The target is a bacterial bifunctional deaminase-reductase C-terminal domain-containing protein from Actinomycetota.

Target sequence: MAVPCPGTIARRRAVSANGANTAHISPSPLEPDFARLYDIGDATFVLNLIVDVDGGFAPPGASKELTNSRDRQLFHHLRTQCDLILIGGGTARTEPYRSHTHQVAVLTRSGNLPDDFYTGVKPWVLTDSTSIDRVTYNVQDRAKIHLLENVTDLVAFTAQQGIHSVLCEGGGNLALQLAHANLFDLIFLTRVPHRSKSTHLDIAQLIRGVPLSEEIVEAQVAYQRHQKGEQ

Starting minibinder sequence: MSPREQFNRLLGELEDIEDEYGVLQFQLYRPEYSGSEEDLEERAEDLMEMAEEFEEEAEEFLEENPEYADEFLKFMN

Predicted starting complex, target first:
Amino acid sequence: MAVPCPGTIARRRAVSANGANTAHISPSPLEPDFARLYDIGDATFVLNLIVDVDGGFAPPGASKELTNSRDRQLFHHLRTQCDLILIGGGTARTEPYRSHTHQVAVLTRSGNLPDDFYTGVKPWVLTDSTSIDRVTYNVQDRAKIHLLENVTDLVAFTAQQGIHSVLCEGGGNLALQLAHANLFDLIFLTRVPHRSKSTHLDIAQLIRGVPLSEEIVEAQVAYQRHQKGEQ
Amino acid sequence: MSPREQFNRLLGELEDIEDEYGVLQFQLYRPEYSGSEEDLEERAEDLMEMAEEFEEEAEEFLEENPEYADEFLKFMN
Repeated sequence: MAVPCPGTIARRRAVSANGANTAHISPSPLEPDFARLYDIGDATFVLNLIVDVDGGFAPPGASKELTNSRDRQLFHHLRTQCDLILIGGGTARTEPYRSHTHQVAVLTRSGNLPDDFYTGVKPWVLTDSTSIDRVTYNVQDRAKIHLLENVTDLVAFTAQQGIHSVLCEGGGNLALQLAHANLFDLIFLTRVPHRSKSTHLDIAQLIRGVPLSEEIVEAQVAYQRHQKGEQ
Repeated sequence: MSPREQFNRLLGELEDIEDEYGVLQFQLYRPEYSGSEEDLEERAEDLMEMAEEFEEEAEEFLEENPEYADEFLKFMN
């Protein structure tokens, strides 16, 4: 993995169908250029967000207005490579996580989560000492509750749990907290040409120190890989 | 909806407001902000409006359910 793969420098490619295989066979893999672009390698903390022209954002697969079949294909590809999916309470409330085939953790002080969040793999809820009694009351035994005082404690926490790779899917404040702590090795942004009225991120602050490495542009959507350098 | 369920939704709304405030504060703390000052002012005004609406809702809830006042104050801190 490296910027030193000049033969893999981003270039435009025509969109291809999901392989030539028939529907009765296992889903076709991603096209090699997209699979390589979204290869996390040895990264430990990874961000994936959809952003619009104004910095409005959503988690991958969040809404039909911002998501297409390519986005769904890519977020599935990322999830299969990561041990833990990490989201904020707001993301869990606004987007259904109905099919949880991976370990999901939500960071929340309120414990206000939809009933559908608890289906599938038993989720984790991370909260601080001032909120843990409230969160415990709201969540009960539907999730495993962990104490996490600061996002910087995620490094030790994930190591203790045997988690190597963490995929953060938002929200914006959580993403900025992790970025401020310099945790992200990789940041994937899907830059869509639409404008929304959602909360706007300053993308420059989010990707500070994690510069654009490579991108593919398809149908006016830019699929960007930002990668921390050797430091 | 039970008072407990109403309270939990209220705290979720406050958590969302705090998240929005956190996003805005990061931009103000980092003066190399790449967007326009007009956009920041508009977002700050929207956030203040959300906070005012929340305060009215919270005040109304706590008048009807005063037993939640201590827990609400702990969440705010």

All structures and binding effects here are computed, not measured, and may be mistaken.

## Mutant 1: R43M

With the starting design as the baseline, what does R43M in the binder's second helix do?

Result: The mutant ranks better and becomes the baseline. Arg43 lies against the target's His200 and hydrogen-bonds to its backbone. Methionine gives up that bond but keeps the packing. Meanwhile, the binder's Asp39 and Glu42 reach His200, and its Gln27 bonds to the backbone of target Asp202. An uncharged side chain may let these neighbors settle closer.

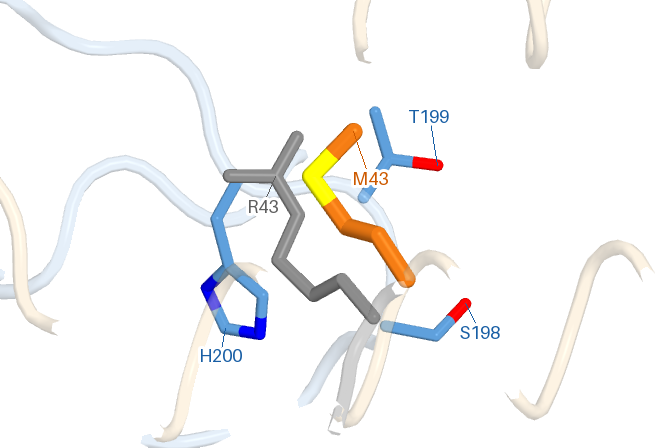
R43M near target Ser198, Thr199 and His200, with the old side chain gray, the new one orange and target residues blue. Dashes in these pictures mark polar contacts in a single prediction; a bond that most other predictions lack is treated as absent in the text.

## Mutant 2: E15T/D19H

How does E15T/D19H, replacing two acids in the first helix, fare?

Result: It scores far below the baseline. Glu15 normally forms a salt bridge with target Arg93 and hydrogen-bonds to Thr108, Ser110 and the Arg109 backbone, while Asp19 bonds to target Asn173. The mutant cannot be placed reliably on the target. Threonine is probably too short and neutral to replace glutamate, though either swap could be responsible.

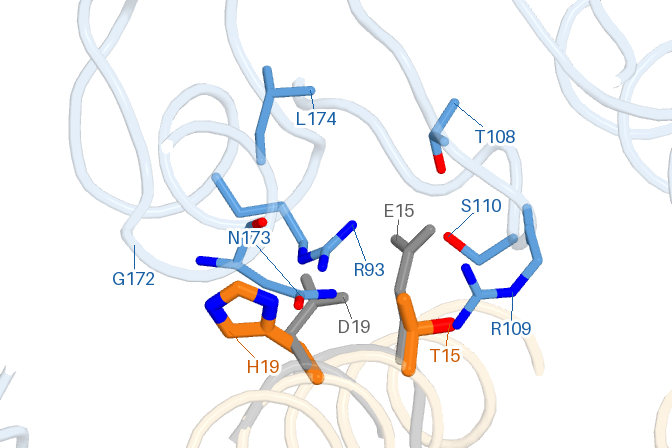
E15T/D19H laid onto the earlier pose, near target Arg93, Thr108, Arg109, Ser110 and Asn173.

## Mutant 3: D19N/Q27A

What follows from D19N/Q27A, both in the first helix?

Result: This is a predicted loss. Asn19 preserves the aspartate's hydrogen bond to target Asn173. Ala27, however, cannot make glutamine's bonds to the target backbone at His200 and Asp202, and the binder's Glu32 also loses its salt bridge to target Arg208. Shortening Gln27 is the likelier cause, although the swaps are not separated.

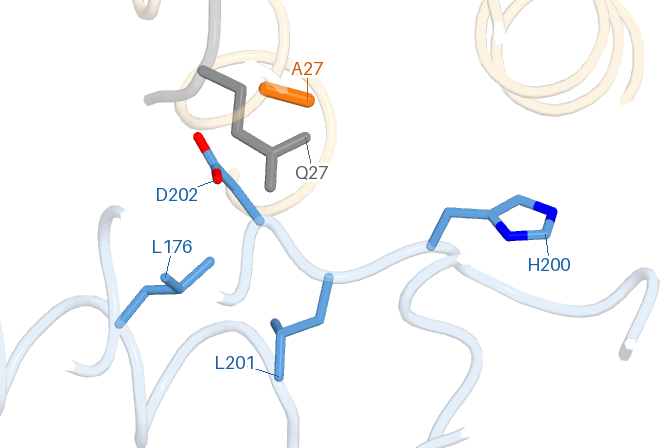
Q27A beside target Leu176, His200, Leu201 and Asp202.

## Mutant 4: G12R/E20T/F75Y

How does G12R/E20T/F75Y, spanning the first and third helices, compare?

Result: It ranks far worse, and no dependable bound structure emerges. In the baseline, the Gly12 backbone hydrogen-bonds to target Arg93, Glu20 bonds to target Thr199, and Phe75 rests against target Arg109, Ser110 and Arg134. A bulky positive residue beside Arg93 is a plausible problem, but any of the three swaps may contribute.

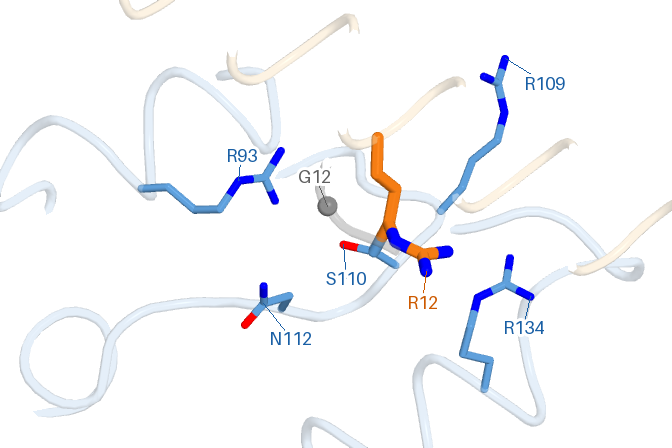
G12R near target Arg93, Arg109, Ser110, Asn112 and Arg134.

## Mutant 5: D16Y/G22N/V23A

What is the effect of D16Y/G22N/V23A along the first helix?

Result: The predicted loss is large, and the binding arrangement becomes uncertain. Tyrosine cannot reproduce Asp16's salt bridge with target Arg93. Alanine offers less surface than Val23 to target Gly172, Asn173 and Leu176, and asparagine adds bulk where Gly22 grazes Asn173. These possible costs cannot be told apart.

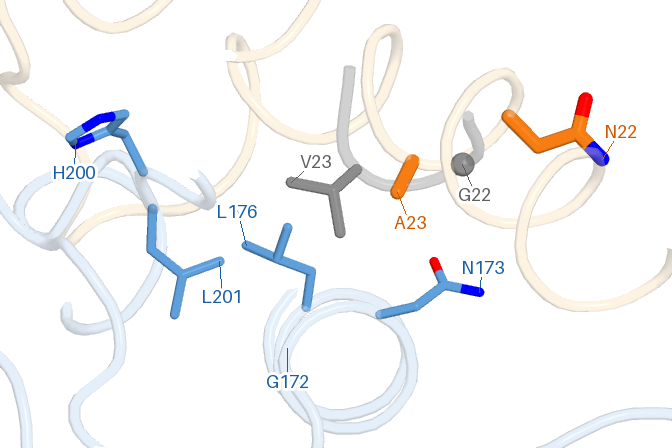
V23A/G22N laid onto the earlier pose, near target Gly172, Asn173 and Leu176.

## Mutant 6: R30S/D46L

How does the binder respond to R30S in a loop and D46L in the second helix?

Result: The pair is computed to be favorable and joins R43M in the baseline. Arg30's contacts with target His180 give way to a hydrogen bond from Ser30 to target Gln205. Asp46's bond to target Ser198 disappears, and Leu46 only brushes Thr199. Farther away, binder Arg4 and Phe7 gain contacts with target Tyr137. The binder may sit better overall, but neither swap can be credited alone.

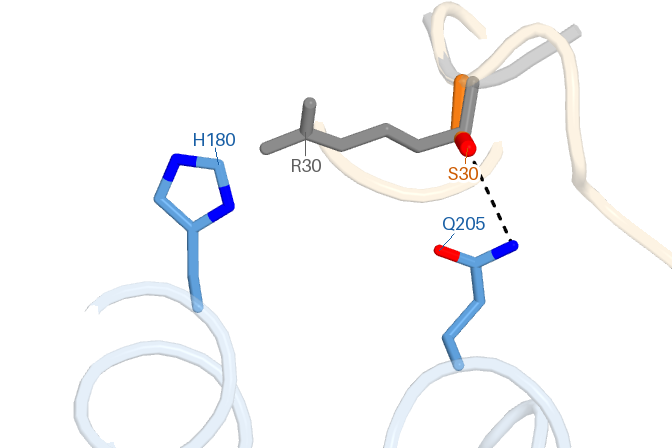
R30S beside target His180 and Gln205.

## Mutant 7: V23I/E32Y

What does V23I in the first helix do together with E32Y in the loop?

Result: The mutant ranks about level with the baseline and is not kept. Isoleucine retains valine's contacts with target Asn173, Leu176 and Thr199 and extends to Phe57 and Gly172. Tyr32 leans on target Arg208 but gives up glutamate's salt bridge, and some binder contacts with target Tyr137 and Asn138 fade. The effects may cancel, or each may be small.

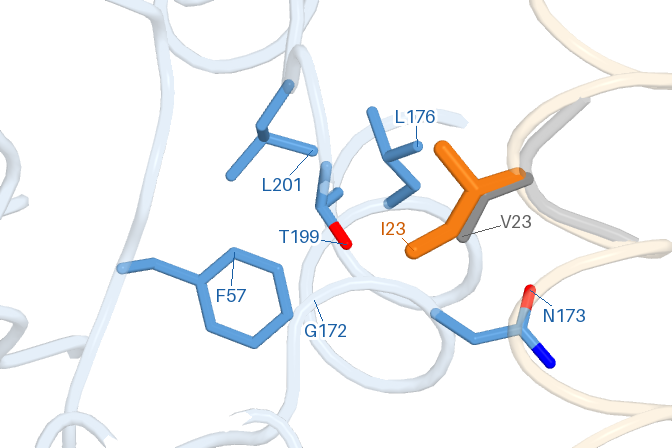
V23I among target Phe57, Gly172, Asn173, Leu176 and Thr199.

## Mutant 8: G12R/F26Q/M43H

Where does G12R/F26Q/M43H, across the first two helices, rank?

Result: It ranks far worse, with no trustworthy placement on the target. Arginine again replaces the glycine beside target Arg93. Polar glutamine replaces Phe26 against target Leu176, His180 and Gln205, and histidine replaces the flexible Met43 against target Thr199 and His200. G12R is shared with mutant 4, which makes it a suspect without isolating it.

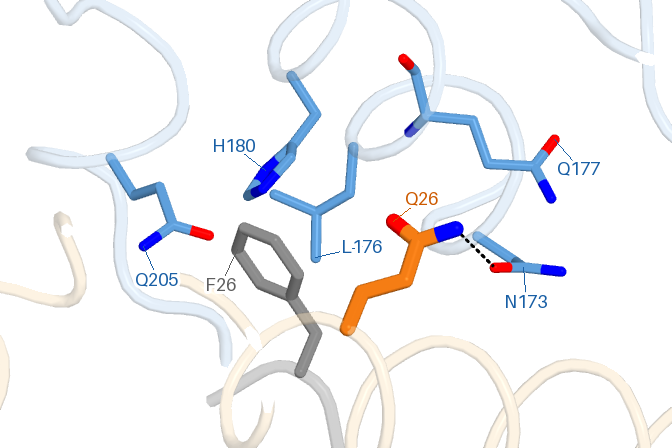
F26Q near target Leu176, His180 and Gln205.

## Mutant 9: E15R

What happens with E15R, a charge reversal in the first helix?

Result: The mutant is expected to be a much weaker binder, and its position on the target is unresolved. Glu15's carboxylate pairs with target Arg93 and accepts hydrogen bonds from the Thr108–Ser110 stretch. Arginine cannot fill that role and would bring positive charge near target Arg93 and Arg109. Together with mutant 2, this suggests the site needs an acid with glutamate's reach.

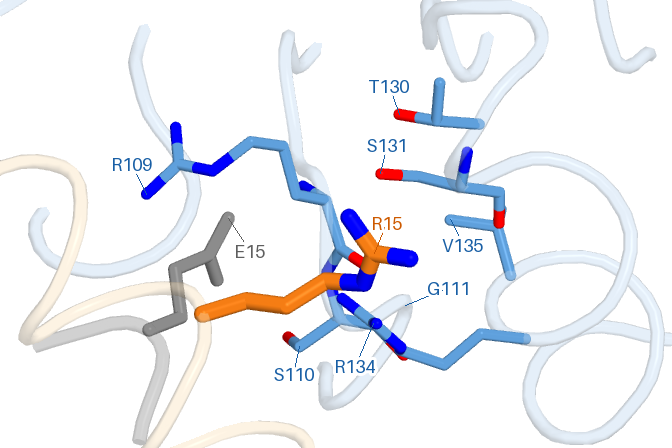
E15R laid onto the earlier pose, near target Arg109, Ser110 and Arg134.

## Mutant 10: G12Y

How does G12Y, adding an aromatic ring to the first helix, score?

Result: It scores far below the baseline. Tyr12 presses against target Arg93 and Asn112, but the glycine's backbone hydrogen bond to Arg93 is gone. Binder Phe7 also loses contact with target Tyr137, and binder Asn8 loses its bond to target Asn138. The ring probably wedges this end of the helix away from its close fit.

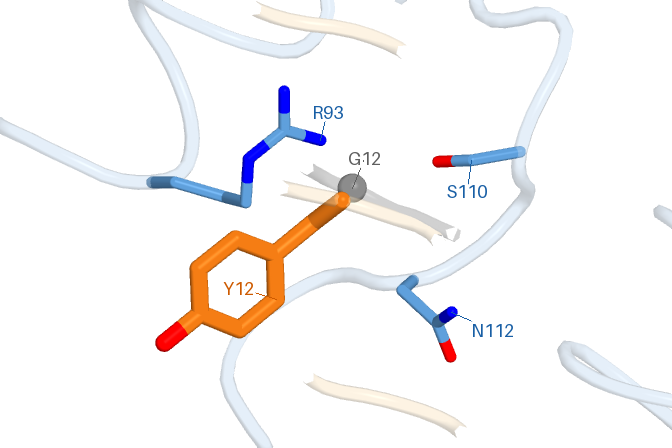
G12Y beside target Arg93, Ser110 and Asn112.

## Mutant 11: G12Q

What about G12Q, a flexible polar side chain at the same position?

Result: This too is a large predicted loss. Gln12 meets target Arg93 and Asn112 at the expense of the backbone bond, and contacts with target Tyr137 and Asn138 again slip. Aromatic, neutral polar and positive replacements all appear in poorly ranked mutants, so lack of room is the simplest inference.

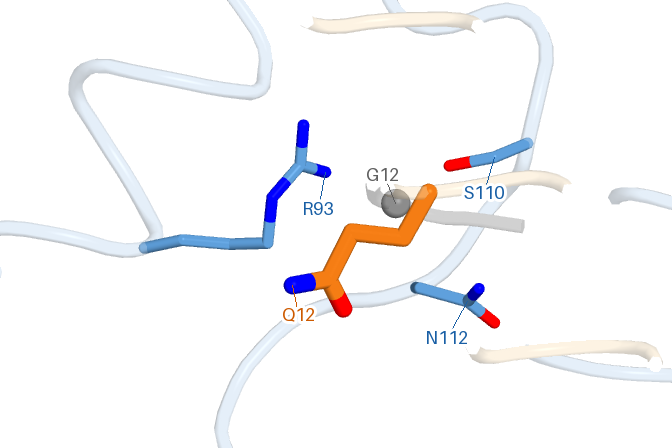
G12Q beside target Arg93, Ser110 and Asn112.

## Mutant 12: D19L/E32D/Y33K

How does D19L in the first helix fare with E32D/Y33K in the loop?

Result: The combination is computed to be strongly unfavorable and yields no convincing complex. Leucine cannot make Asp19's salt bridge to target Arg109 or its hydrogen bond to Asn173. Asp32 has less reach than glutamate toward target Arg208, and Lys33 removes the ring lying against target Asp202. Any of these could matter.

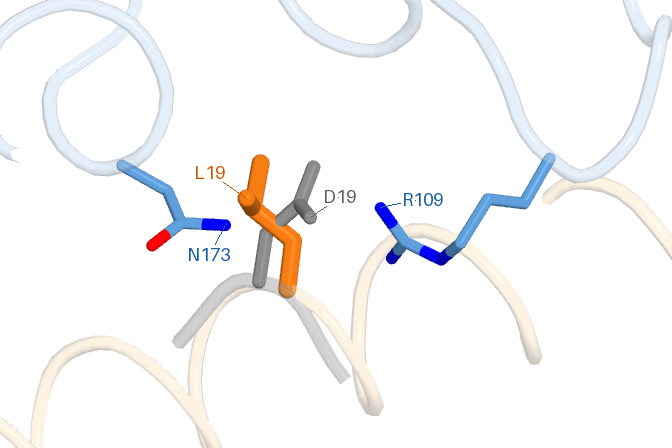
D19L laid onto the earlier pose, near target Arg109 and Asn173.

## Mutant 13: R9K/V23I/F26V

What does R9K/V23I/F26V, all in the first helix, do?

Result: It is a predicted gain, and all three swaps enter the baseline. Lys9, like the arginine, only skims target Asn112. Ile23 picks up target Phe57 and Gly172 while leaving Leu176. The smaller Val26 still covers target Leu176 and His180 but no longer reaches Gln205. Redistributing hydrophobic bulk may improve the fit, even though binder Asp19 loses its salt bridge to target Arg109. V23I brought no net gain in mutant 7, so the credit stays with the combination.

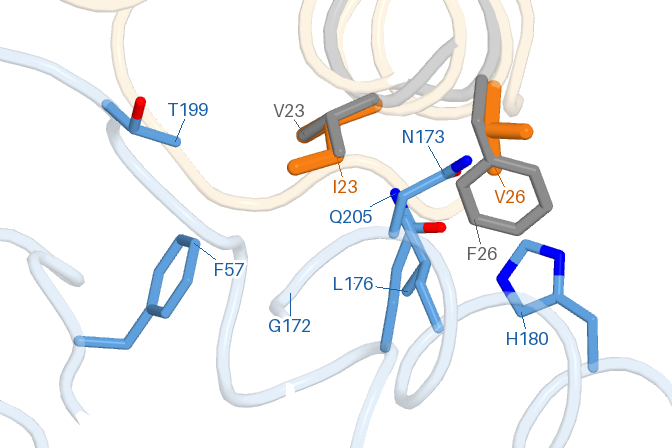
V23I/F26V near target Phe57, Gly172, Asn173, Leu176, His180 and Thr199.

## Mutant 14: E20Q/G22A/Y33F

How do the conservative swaps E20Q/G22A/Y33F, in the first helix and loop, compare?

Result: The mutant ranks far worse. Gln20 keeps the hydrogen bond to target Thr199, and Ala22 stays at the fringe of target Asn173. Phe33 sits more loosely against target Asp202 than tyrosine does, and binder Arg4 and Glu71 lose bonds to target Tyr137. These modest changes do not clearly explain so large a drop.

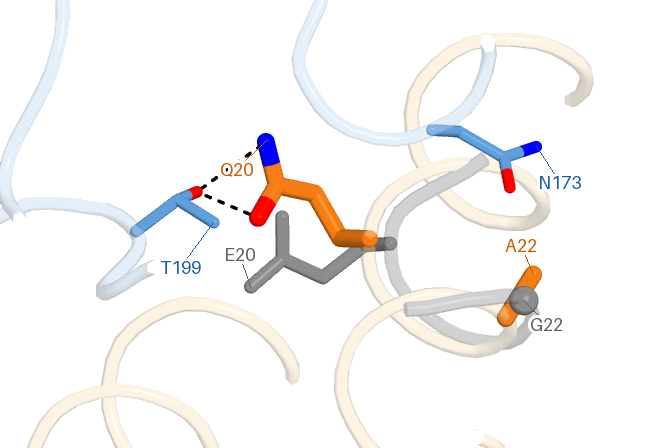
E20Q/G22A beside target Asn173 and Thr199.

## Mutant 15: Y33F/S34E

What comes of changing loop neighbors with Y33F/S34E?

Result: It scores below the baseline. Phe33 still rests on target Asp202, and Glu34 keeps its backbone hydrogen bond to that residue. The serine hydroxyl's bond is lost, however, and a negative charge now sits near the aspartate. That looks unhelpful, but the pair does not reveal each swap's share.

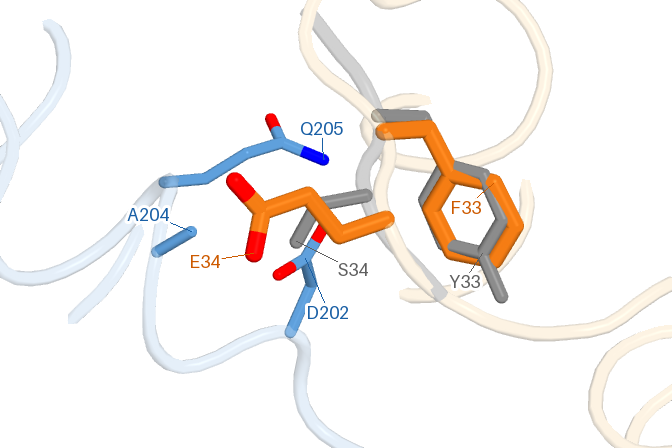
Y33F/S34E near target Asp202, Ala204 and Gln205.

## Mutant 16: Y33F

What does Y33F do alone?

Result: It brings a large predicted loss. Both rings lie against target Asp202, and binder Gln27 even gains contacts, so the contacts do not explain why the hydroxyl matters. This swap could account for mutant 14. Because mutant 15 falls less far, its loss cannot be pinned on S34E.

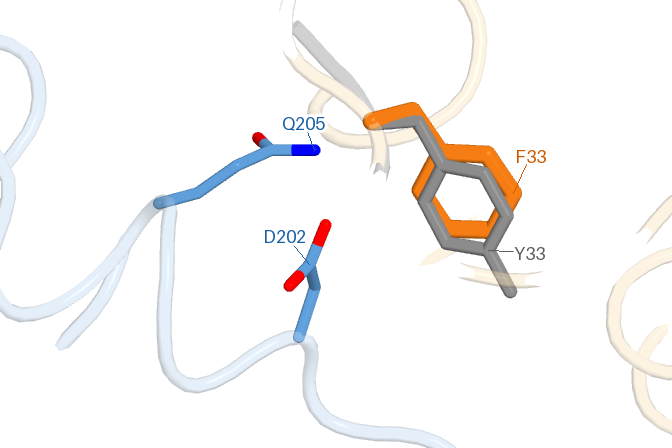
Y33F beside target Asp202 and Gln205.

## Mutant 17: G22A

What does G22A, adding a methyl group to the first helix, do alone?

Result: The ranking is essentially unchanged, and the baseline stays. Alanine, like glycine, makes only glancing contact with target Asn173. Binder Asp19 regains its salt bridge to target Arg109, while binder Ile23 loses touch with target Phe57. There seems to be room for a methyl group, making G22A an unlikely main cause of mutant 14's loss.

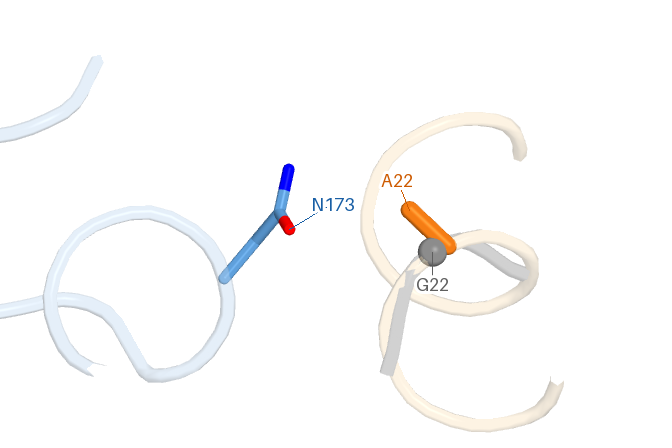
G22A beside target Asn173.

## Mutant 18: E32Y

How does the loop swap E32Y fare alone?

Result: It scores about the same as the baseline and is not adopted. Glu32 forms a salt bridge with target Arg208, whereas Tyr32 hydrogen-bonds to it, and both lie against its side chain. As in mutant 7, tyrosine appears an adequate substitute, suggesting that negative charge is optional here.

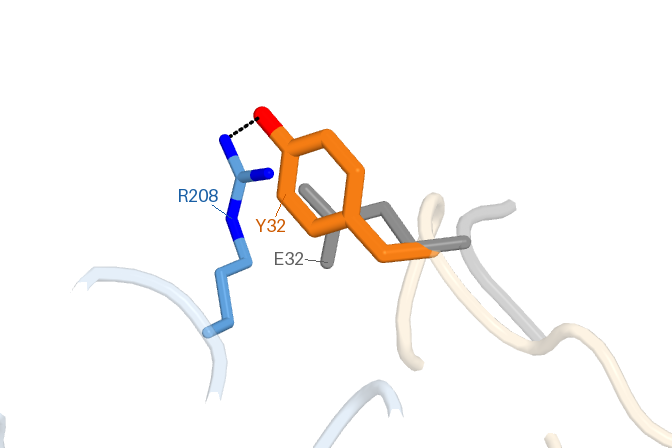
E32Y beside target Arg208.

## What the target wants

The best design is mutant 13, carrying R9K/V23I/F26V/R30S/R43M/D46L. It ranks far better than the start, and its interface is predicted with confidence.

Final sequence: MSPREQFNKLLGELEDIEDEYGILQVQLYSPEYSGSEEDLEEMAELLMEMAEEFEEEAEEFLEENPEYADEFLKFMN

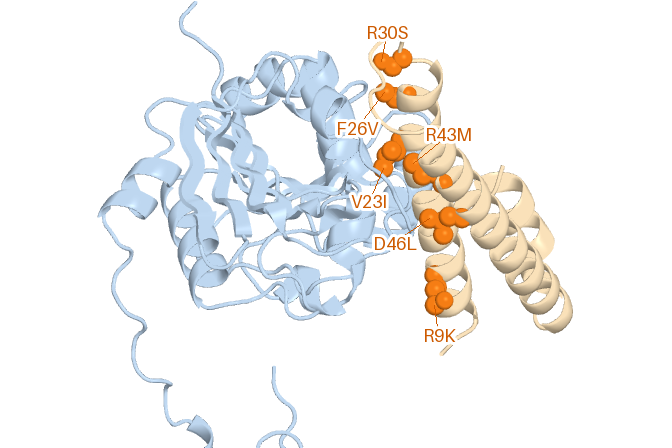
The final complex, with the target pale blue, the binder pale orange and side chains that differ from the start as orange spheres.

The predictions favor a first helix that presents acids to the target's Arg93 and Arg109. Binder Glu15 has the clearest support, with Asp16 and Glu18 making further salt bridges. Gly12 appears to let the helix approach closely. Farther along, binder Asp19 and Glu20 hydrogen-bond to target Asn173 and Thr199, although neither is tested alone.

Toward the helix's far end, the predictions favor branched hydrophobic side chains in combination: binder Ile23 toward target Phe57 and Gly172, and Val26 over target Leu176 and His180. The target's His200–Asp202 stretch is held by binder Gln27, Tyr33, Ser34 and Met43, with methionine preferred to arginine and tyrosine to phenylalanine. Binder position 22 tolerates glycine or alanine, and position 32 glutamate or tyrosine.

The clearest things to avoid, by these predictions, are bulk at binder position 12, positive charge at position 15 and removal of the Tyr33 hydroxyl.